Client: What surface of the target does this binder cover?

Consultant: A mostly helical patch on an Actinomycetes NadR/Ttd14 AAA domain-containing protein, where alanines and a tryptophan lie among arginines. Every structure and binding verdict here comes from prediction, not measurement.

Client: The target sequence is: MIVAVEGPSAAGKTTWCAQQHLPTVAEYSPTGREPDDSEPSRQGAYWVEVNSGRWREAVALERQGSRIVLCDSDPLKLHYSWSLARIGAAPWSRFDHELRWVRAAFAAGRLGLADLVLVAVPSPEVLRRQKVGDSSRRRRSFDLHLRLREPLREWYSALDAVGPGRVVWSFPAPGVPTSVGVRARRSDSDLLDRLVANLPARGEPISDHARP

The starting 68-residue minibinder is: SERIKKYIDSADKEDLAYYAIYIYYALIDDEPGISEERRKELKAGASKALDNMTIEEIRKKLKEMPYN

The predicted pose of the binder on its target:
């Protein structure tokens, strides 16, 4: 079973993963050479190759006999480019090109949907504790993470709607739920398309919960 | 492979072009004994060749490939 653990660093996903003592595919480490928005098709190719590599590592661990494999961040990281476009921090062309590459990877069986996703969306109070550092970099990161909270909920709410039981909205203290198993069609392009079709329309205002 | 054949026959031209490029890049990356410069040349050539193909030509080529 492939289980993705998703949320910003404030969610404590890496610590939670380590506490499970399970095989874990690490989160992508920035190199400082990531493609920018000037070449959105090339940018999408880069990210889908990163995502496909992490997915294939998880599948390899599973084939080696691991009953549960954790991914520290969802291998299908398409939600991030969508979320940036949703808040106006990146162009929609970034998401559109990345989606085309992701569909290609699904068709090839080299990327898929995790059997289960554990999602945590930290409160503004938790995010403020991480902001206590003095640097302007931490302030910009905090402002971005605050704005990305609602799009992250929207993405995984869309997944939950088209795939009931695929999303758990916490990092469970007892560990990975035992009621979920390996799904028959992890690389199903129809399920991916239904997820995307369940997202808010590009003109739709972001649902404004009680902001701190 | 029947699922892949259905995808090849039903996908639009843009999706097929992305899929074809993805598969060719995987094949080029898997090719042993060539330099990174040569890999870049082969990838650029593959992308240019696919840009000049019709959707029917792309379908035919994909159906002949060992991945599909």
């Amino acid at each position: 079973m492939i289980v993705a653990v998703e949320g910003p660093s404030a969610a404590g996903k890496t610590t939670w993963c380590a506490q499970q003592h399970l095989p874990t595919v690490a989160e992508y480490s920035p190199t400082g050479r990531e493609p920018d928005d000037s070449e959105p098709s090339r940018q999408g190719a880069y990210w889908v190759e990163v995502n496909s590599g992490r997915w294939r590592e998880a599948v390899a661990l599973e084939r080696q006999g691991s009953r549960i494999v954790l991914c520290d961040s969802d291998p299908l990281k398409l939600h991030y480019s969508w979320s940036l476009a949703r808040i106006g921090a990146a162009p929609w062309s970034r998401f559109d090109h990345e989606l085309r590459w992701v569909r290609a990877a699904f068709a090839a069986g080299r990327l898929g949907l995790a059997d289960l996703v554990l999602v945590a969306v930290p409160s503004p109070e938790v995010l403020r504790r991480q902001k206590v550092g003095d640097s302007s970099r931490r302030r910009r990161s905090f402002d971005l993470h605050l704005r990305l909270r609602e799009p992250l909920r929207e993405w995984y709410s869309a997944l939950d709607a088209v795939g009931p039981g695929r999303v758990v909205w916490s990092f469970p203290a007892p560990g990975v739920p035992t009621s979920v198993g390996v799904r028959a069609r992890r690389s199903d392009s129809d399920l991916l398309d239904r997820l995307v079709a369940n997202l808010p329309a590009r003109g739709e205002p972001i649902s404004d919960h009680a902001r701190p | 492979s029947e699922r892949i054949k259905k995808y090849i026959d039903s996908a639009d031209k843009e999706d097929l072009a992305y899929y074809a490029i993805y598969i060719y890049y995987a094949l080029i990356d898997d090719e042993p004994g060539i330099s990174e410069e040569r890999r870049k040349e082969l990838k650029a050539g593959a992308s240019k060749a696919l840009d000049n193909m019709t959707i029917e030509e792309i379908r035919k080529k994909l159906k002949e490939m060992p991945y599909n």

The first round is Ala26Arg, at a site in the binder's second helix with no steady target contact. Does it undermine what the design already does well?

Consultant: No, it builds on it, with a large predicted gain. Arg26 forms a salt bridge with target Glu49 and rests against target Arg110. Elsewhere, binder Arg3 gains a hydrogen bond to the backbone of target Ala107, while binder Tyr22 loses one to target Ser52. The new charge pair probably outweighs any repulsion from Arg110. This becomes the incumbent, the design that further mutations start from.

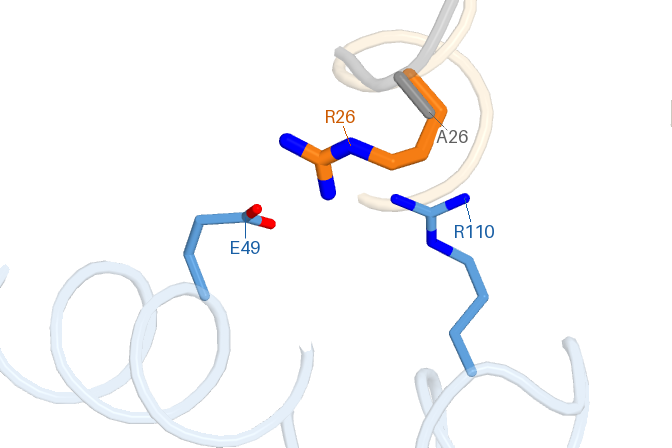
Ala26Arg near target Glu49 and Arg110, with the old side chain gray, the new one orange and target residues blue. Here and below, any dashes link polar atoms that lie close in one sampled model; a bond that most other predictions lack is treated as absent in the text.

Client: In that helix, Glu14 pairs with target Arg100, while Tyr18 lies against target Arg100 and Trp101 and hydrogen-bonds to His97. Does Glu14Asp with Tyr18Asp help, hurt or do neither?

Consultant: It hurts badly, by prediction. No reliable binding arrangement emerges, so new contacts are unknown. Losing the ring may matter, but this round cannot separate the mutations.

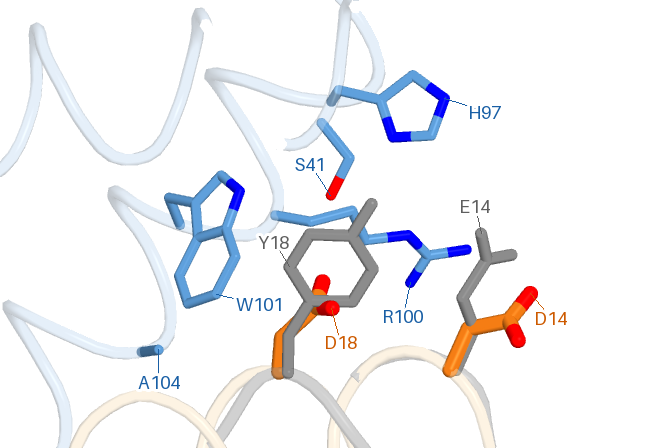
Tyr18Asp and Glu14Asp laid onto the earlier pose, near target His97, Arg100 and Trp101.

Client: Also in the second helix, Asp15 forms salt bridges with target Arg100 and Arg103, and Tyr19 covers target Ala104, Ala107 and Ala108. Does Asp15Gly with Tyr19Met hold on more tightly?

Consultant: Seemingly not; its predicted grip loosens sharply, and its placement is uncertain. A charge and a ring disappear together, and glycine may also destabilize the helix.

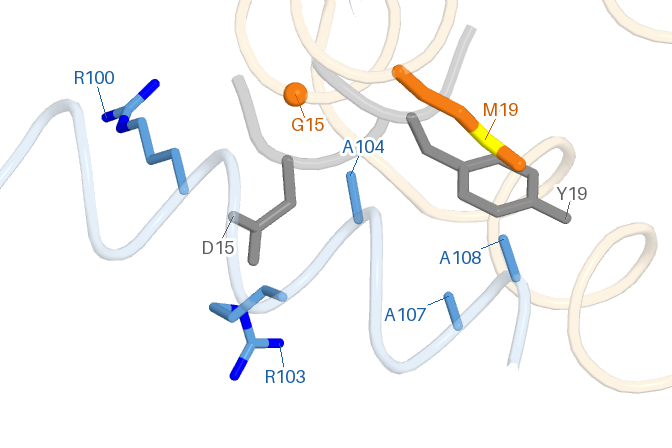
Tyr19Met and Asp15Gly beside target Arg100, Arg103, Ala104, Ala107 and Ala108.

Client: In the binder's first helix, Ile4 grazes target Ala107 and Tyr7 sits against it. Is Ile4Phe with Tyr7Phe positive, negative or null for affinity?

Consultant: Strongly negative, the prediction suggests, with no dependable complex. A bulky ring at position 4 might disturb helix packing, though either mutation could be responsible.

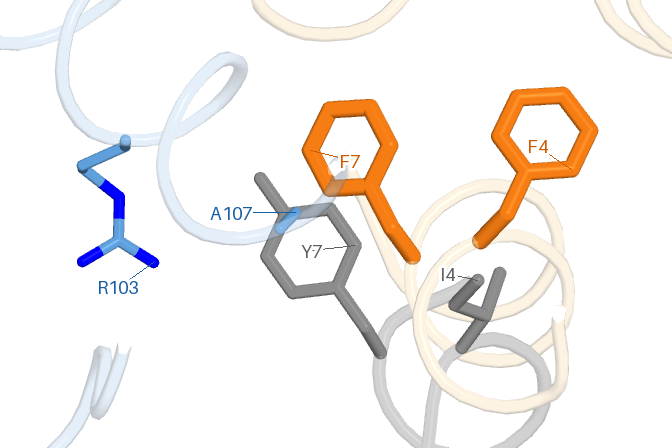
Tyr7Phe and Ile4Phe near target Arg103 and Ala107.

Client: Tyr7Gln with Asp15Trp changes that same contact with target Ala107, plus the acid facing the two target arginines. Does it favor binding or disfavor it?

Consultant: It heavily disfavors modelled binding, leaving no trustworthy pose. Tryptophan cannot form salt bridges and glutamine offers less nonpolar surface, so both may contribute.

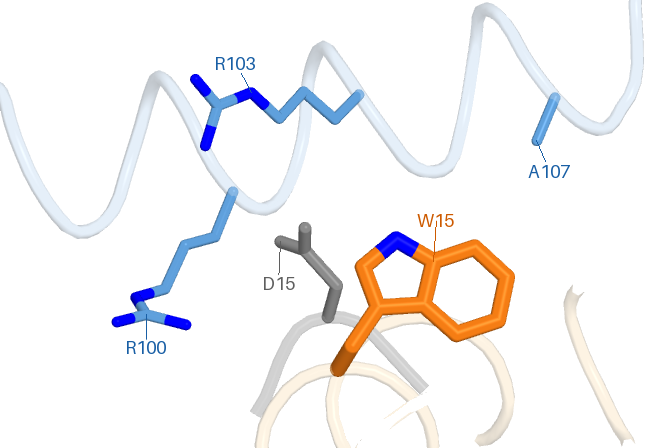
Asp15Trp with target Arg100, Arg103 and Ala107.

Client: Binder Asp12, in a loop, pairs with target Arg100. Tyr22, in the second helix, contacts target Trp101, Ala104, Ala105 and Ala108 and hydrogen-bonds to Arg110. Does Asp12Asn with Tyr22Phe undermine the incumbent?

Consultant: Yes, severely in the prediction, which cannot place the binder with confidence. Both mutations roughly preserve shape, suggesting that the charge, the hydroxyl or both matter.

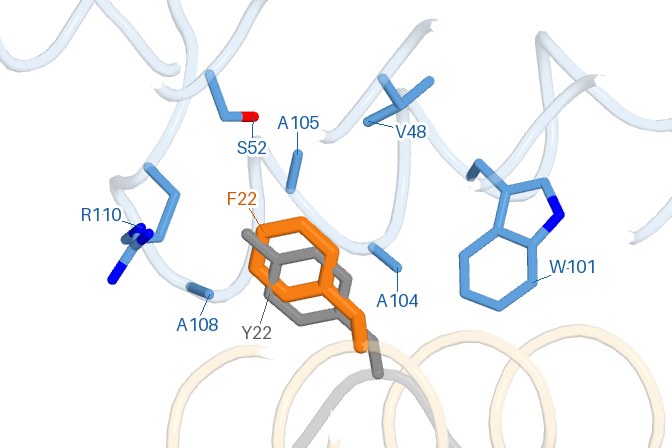
Tyr22Phe among target Val48, Ser52, Trp101, Ala104, Ala105, Ala108 and Arg110.

Client: How would you rate Tyr7Phe with Asp15Trp, again opposite target Ala107, Arg100 and Arg103?

Consultant: It is expected to hurt greatly, and no clear pose results. Keeping a ring at position 7 brings no rescue, which casts suspicion on the tryptophan without isolating it.

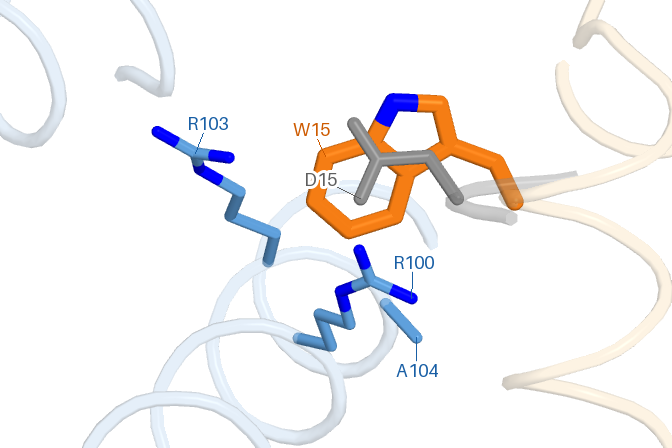
Asp15Trp beside target Arg100, Arg103 and Ala104.

Client: Glu14Asp with Asp15Gln alters two acids that pair with target Arg100. Is the hold any tighter?

Consultant: Seemingly not; the computed grip is much looser. Asp14 only brushes Arg100. Gln15 hydrogen-bonds to that arginine, including its backbone, and touches target Arg103, but neither position keeps a salt bridge. Neutral hydrogen bonds appear to be poor substitutes on this positive patch.

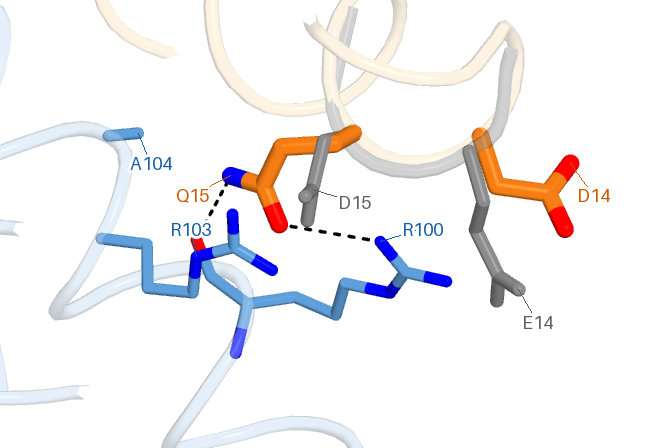
Asp15Gln and Glu14Asp facing target Arg100, Arg103 and Ala104.

Client: Rate Tyr19Met alone, replacing the ring over three target alanines: positive, negative or null?

Consultant: Negative, most likely, with a large predicted loss. Met19 reaches target Ala104 and Ala107 but misses Ala108. Binder Arg3 also loses its bond to the target backbone, although binder Tyr22 regains its bond to target Ser52. A flexible chain probably covers these small residues less well than a flat ring.

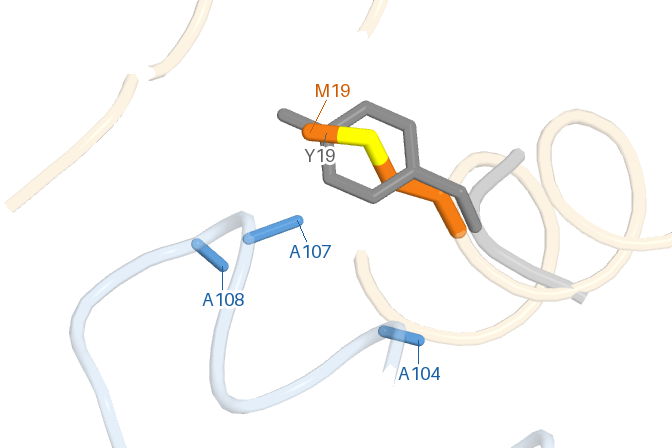
Tyr19Met with target Ala104, Ala107 and Ala108.

Client: Does Glu14Asp with Tyr18Ser, at the sites contacting target His97, Arg100 and Trp101, favor binding?

Consultant: It strongly disfavors it in the model, and the contacts are unresolved. Serine retains a hydroxyl but is presumably too short to stand in for tyrosine.

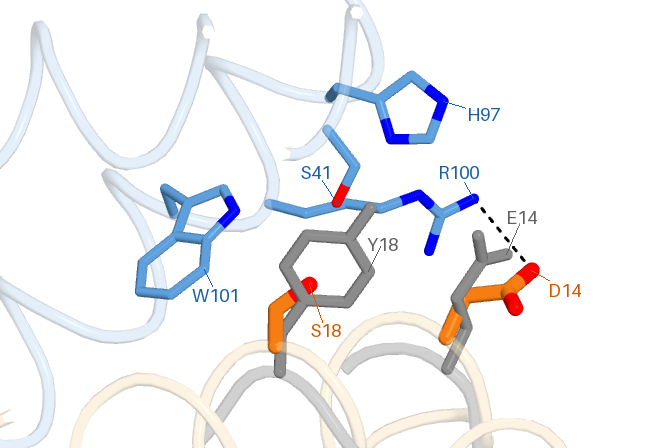
Tyr18Ser and Glu14Asp near target Ser41, His97, Arg100 and Trp101.

Client: Does Tyr18Asp by itself undermine what the incumbent achieves against those same three target residues?

Consultant: Yes, predicted binding falls steeply, with no credible pose. This mutation is therefore damaging without Glu14Asp. An acid near target Arg100 apparently cannot replace the ring's packing and its hydrogen bond.

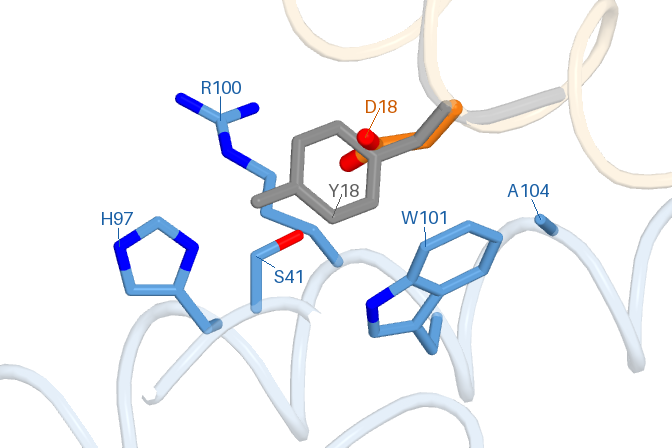
Tyr18Asp superimposed on the earlier pose, beside target His97, Arg100 and Trp101.

Client: And Glu14Asp with Tyr18Gln, again changing the salt bridge to target Arg100 and the ring on target Trp101: helpful, harmful or neutral?

Consultant: Very harmful, as computed, and the binder's position is unclear. Glutamine is longer than serine and can hydrogen-bond, but probably lacks the broad face this site needs.

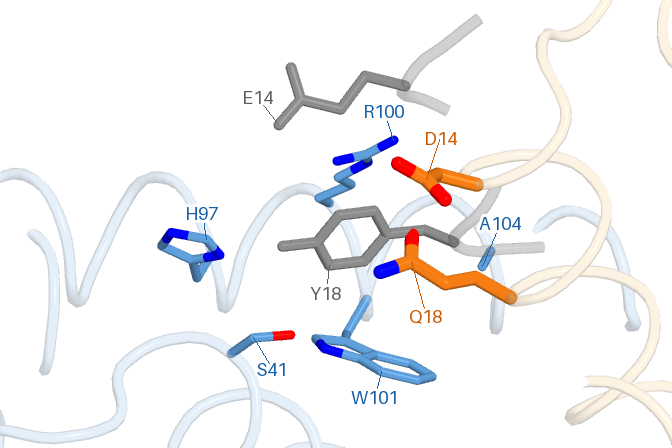
Tyr18Gln and Glu14Asp with target Ser41, His97, Arg100 and Trp101.

Client: Does Glu14Asp alone, shortening an acid paired with target Arg100, tighten the hold?

Consultant: Seemingly not; the predicted grip stays similar, and the incumbent remains. Asp14 keeps both the packing and the salt bridge, so either acid seems adequate. That points to the mutations at binder positions 15 and 18 as the main trouble in the earlier pairs.

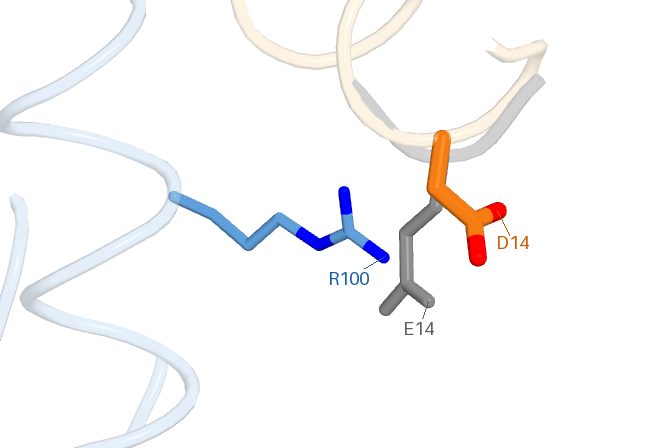
Glu14Asp next to target Arg100.

Client: Tyr7Phe with Tyr19Phe removes hydroxyls from two rings on the target's alanines. Positive, negative or null for affinity?

Consultant: Positive, most likely: predicted binding improves, and both mutations join Arg26 in the new incumbent. Phe19 still covers all three alanines, while Phe7 touches target Arg103 as well as Ala107. Binder Arg3 now leans on that alanine too, and binder Lys6 forms a salt bridge with target Asp190. Less polar rings may suit this methyl-rich surface, but neither mutation can take the credit alone.

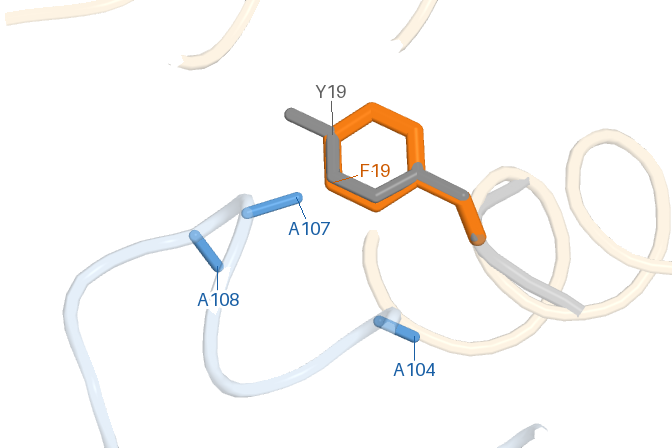
Tyr19Phe with target Ala104, Ala107 and Ala108.

Client: In this incumbent, first-helix Arg3 hydrogen-bonds to the target backbone at Phe106 and Ala107 and touches Ser187. Binder Tyr18 bonds to target Ser41 and His97. Does Arg3Val with Tyr18Met favor binding or disfavor it?

Consultant: It is predicted to disfavor it greatly, with no convincing placement. Neither new side chain is suited to those hydrogen bonds, so either could explain the loss.

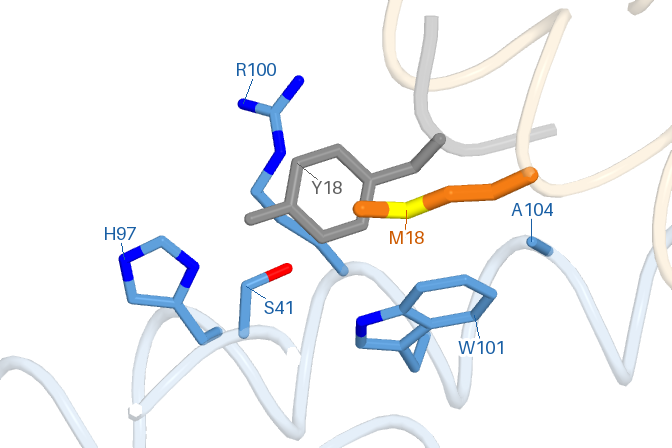
Tyr18Met among target Ser41, His97, Arg100 and Trp101.

Client: Binder Phe7 and Asp15 both meet target Arg103, through packing and charge respectively. Does Phe7Met with Asp15Glu undermine the incumbent?

Consultant: Yes, modelled binding is far weaker, and there is no reliable structure to explain why. The charge survives, so the acid's extra length or the missing ring may be responsible.

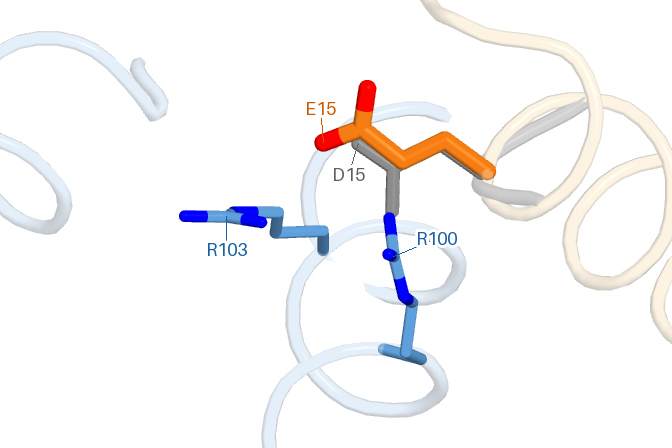
Asp15Glu laid onto the earlier pose, near target Arg100 and Arg103.

Client: Rate Asp15Pro with Tyr18Glu, replacing the acid at the target's arginines and the ring on its Trp101.

Consultant: It hurts predicted binding severely, and the pose is undetermined. Proline may distort the helix as well as removing salt bridges, while glutamate gives up aromatic packing.

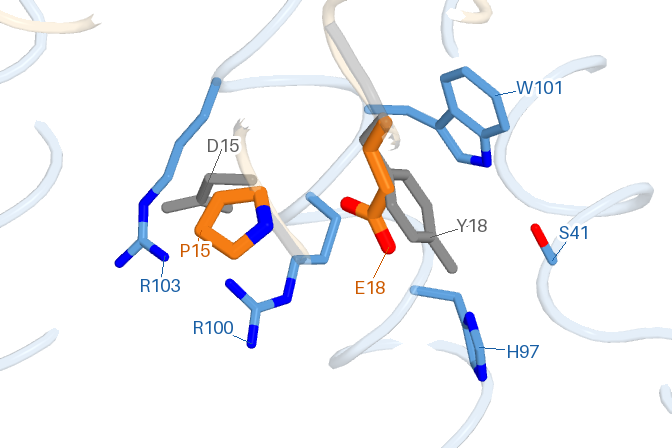
Tyr18Glu and Asp15Pro overlaid on the earlier pose, with target His97, Arg100, Trp101 and Arg103.

Client: Which design comes out best overall?

Consultant: The one carrying Tyr7Phe, Tyr19Phe and Ala26Arg, predicted to bind far better than the start. Its sequence is: SERIKKFIDSADKEDLAYFAIYIYYRLIDDEPGISEERRKELKAGASKALDNMTIEEIRKKLKEMPYN

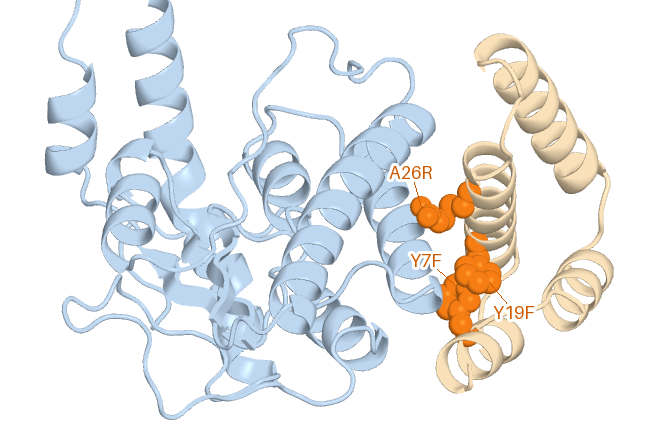
The final complex, with the target pale blue, the binder pale orange and side chains that differ from the start as orange spheres.

Client: So what does this target want from a binder?

Consultant: The predictions favor an aromatic center flanked by complementary charges. Binder Tyr18, Ile21 and Tyr22 gather around target Trp101, while rings at binder positions 7, 19 and 22 cover the target's alanines, with phenylalanine preferred at 7 and 19 as a pair. Acids at binder positions 12, 14 and 15 meet target Arg100, and Asp15 also engages target Arg103. Arginine at 26, reaching target Glu49, gives the clearest gain, and binder Arg3 and Lys6 add polar contacts from the first helix.

Position 14 accepts either acid, but the predictions argue against giving up the rings at 18 or 19. They also favor keeping Asp15 and, more tentatively, Arg3, Ile4, Asp12, Tyr22 and a ring at 7, although the evidence for these binder positions comes only from paired mutations.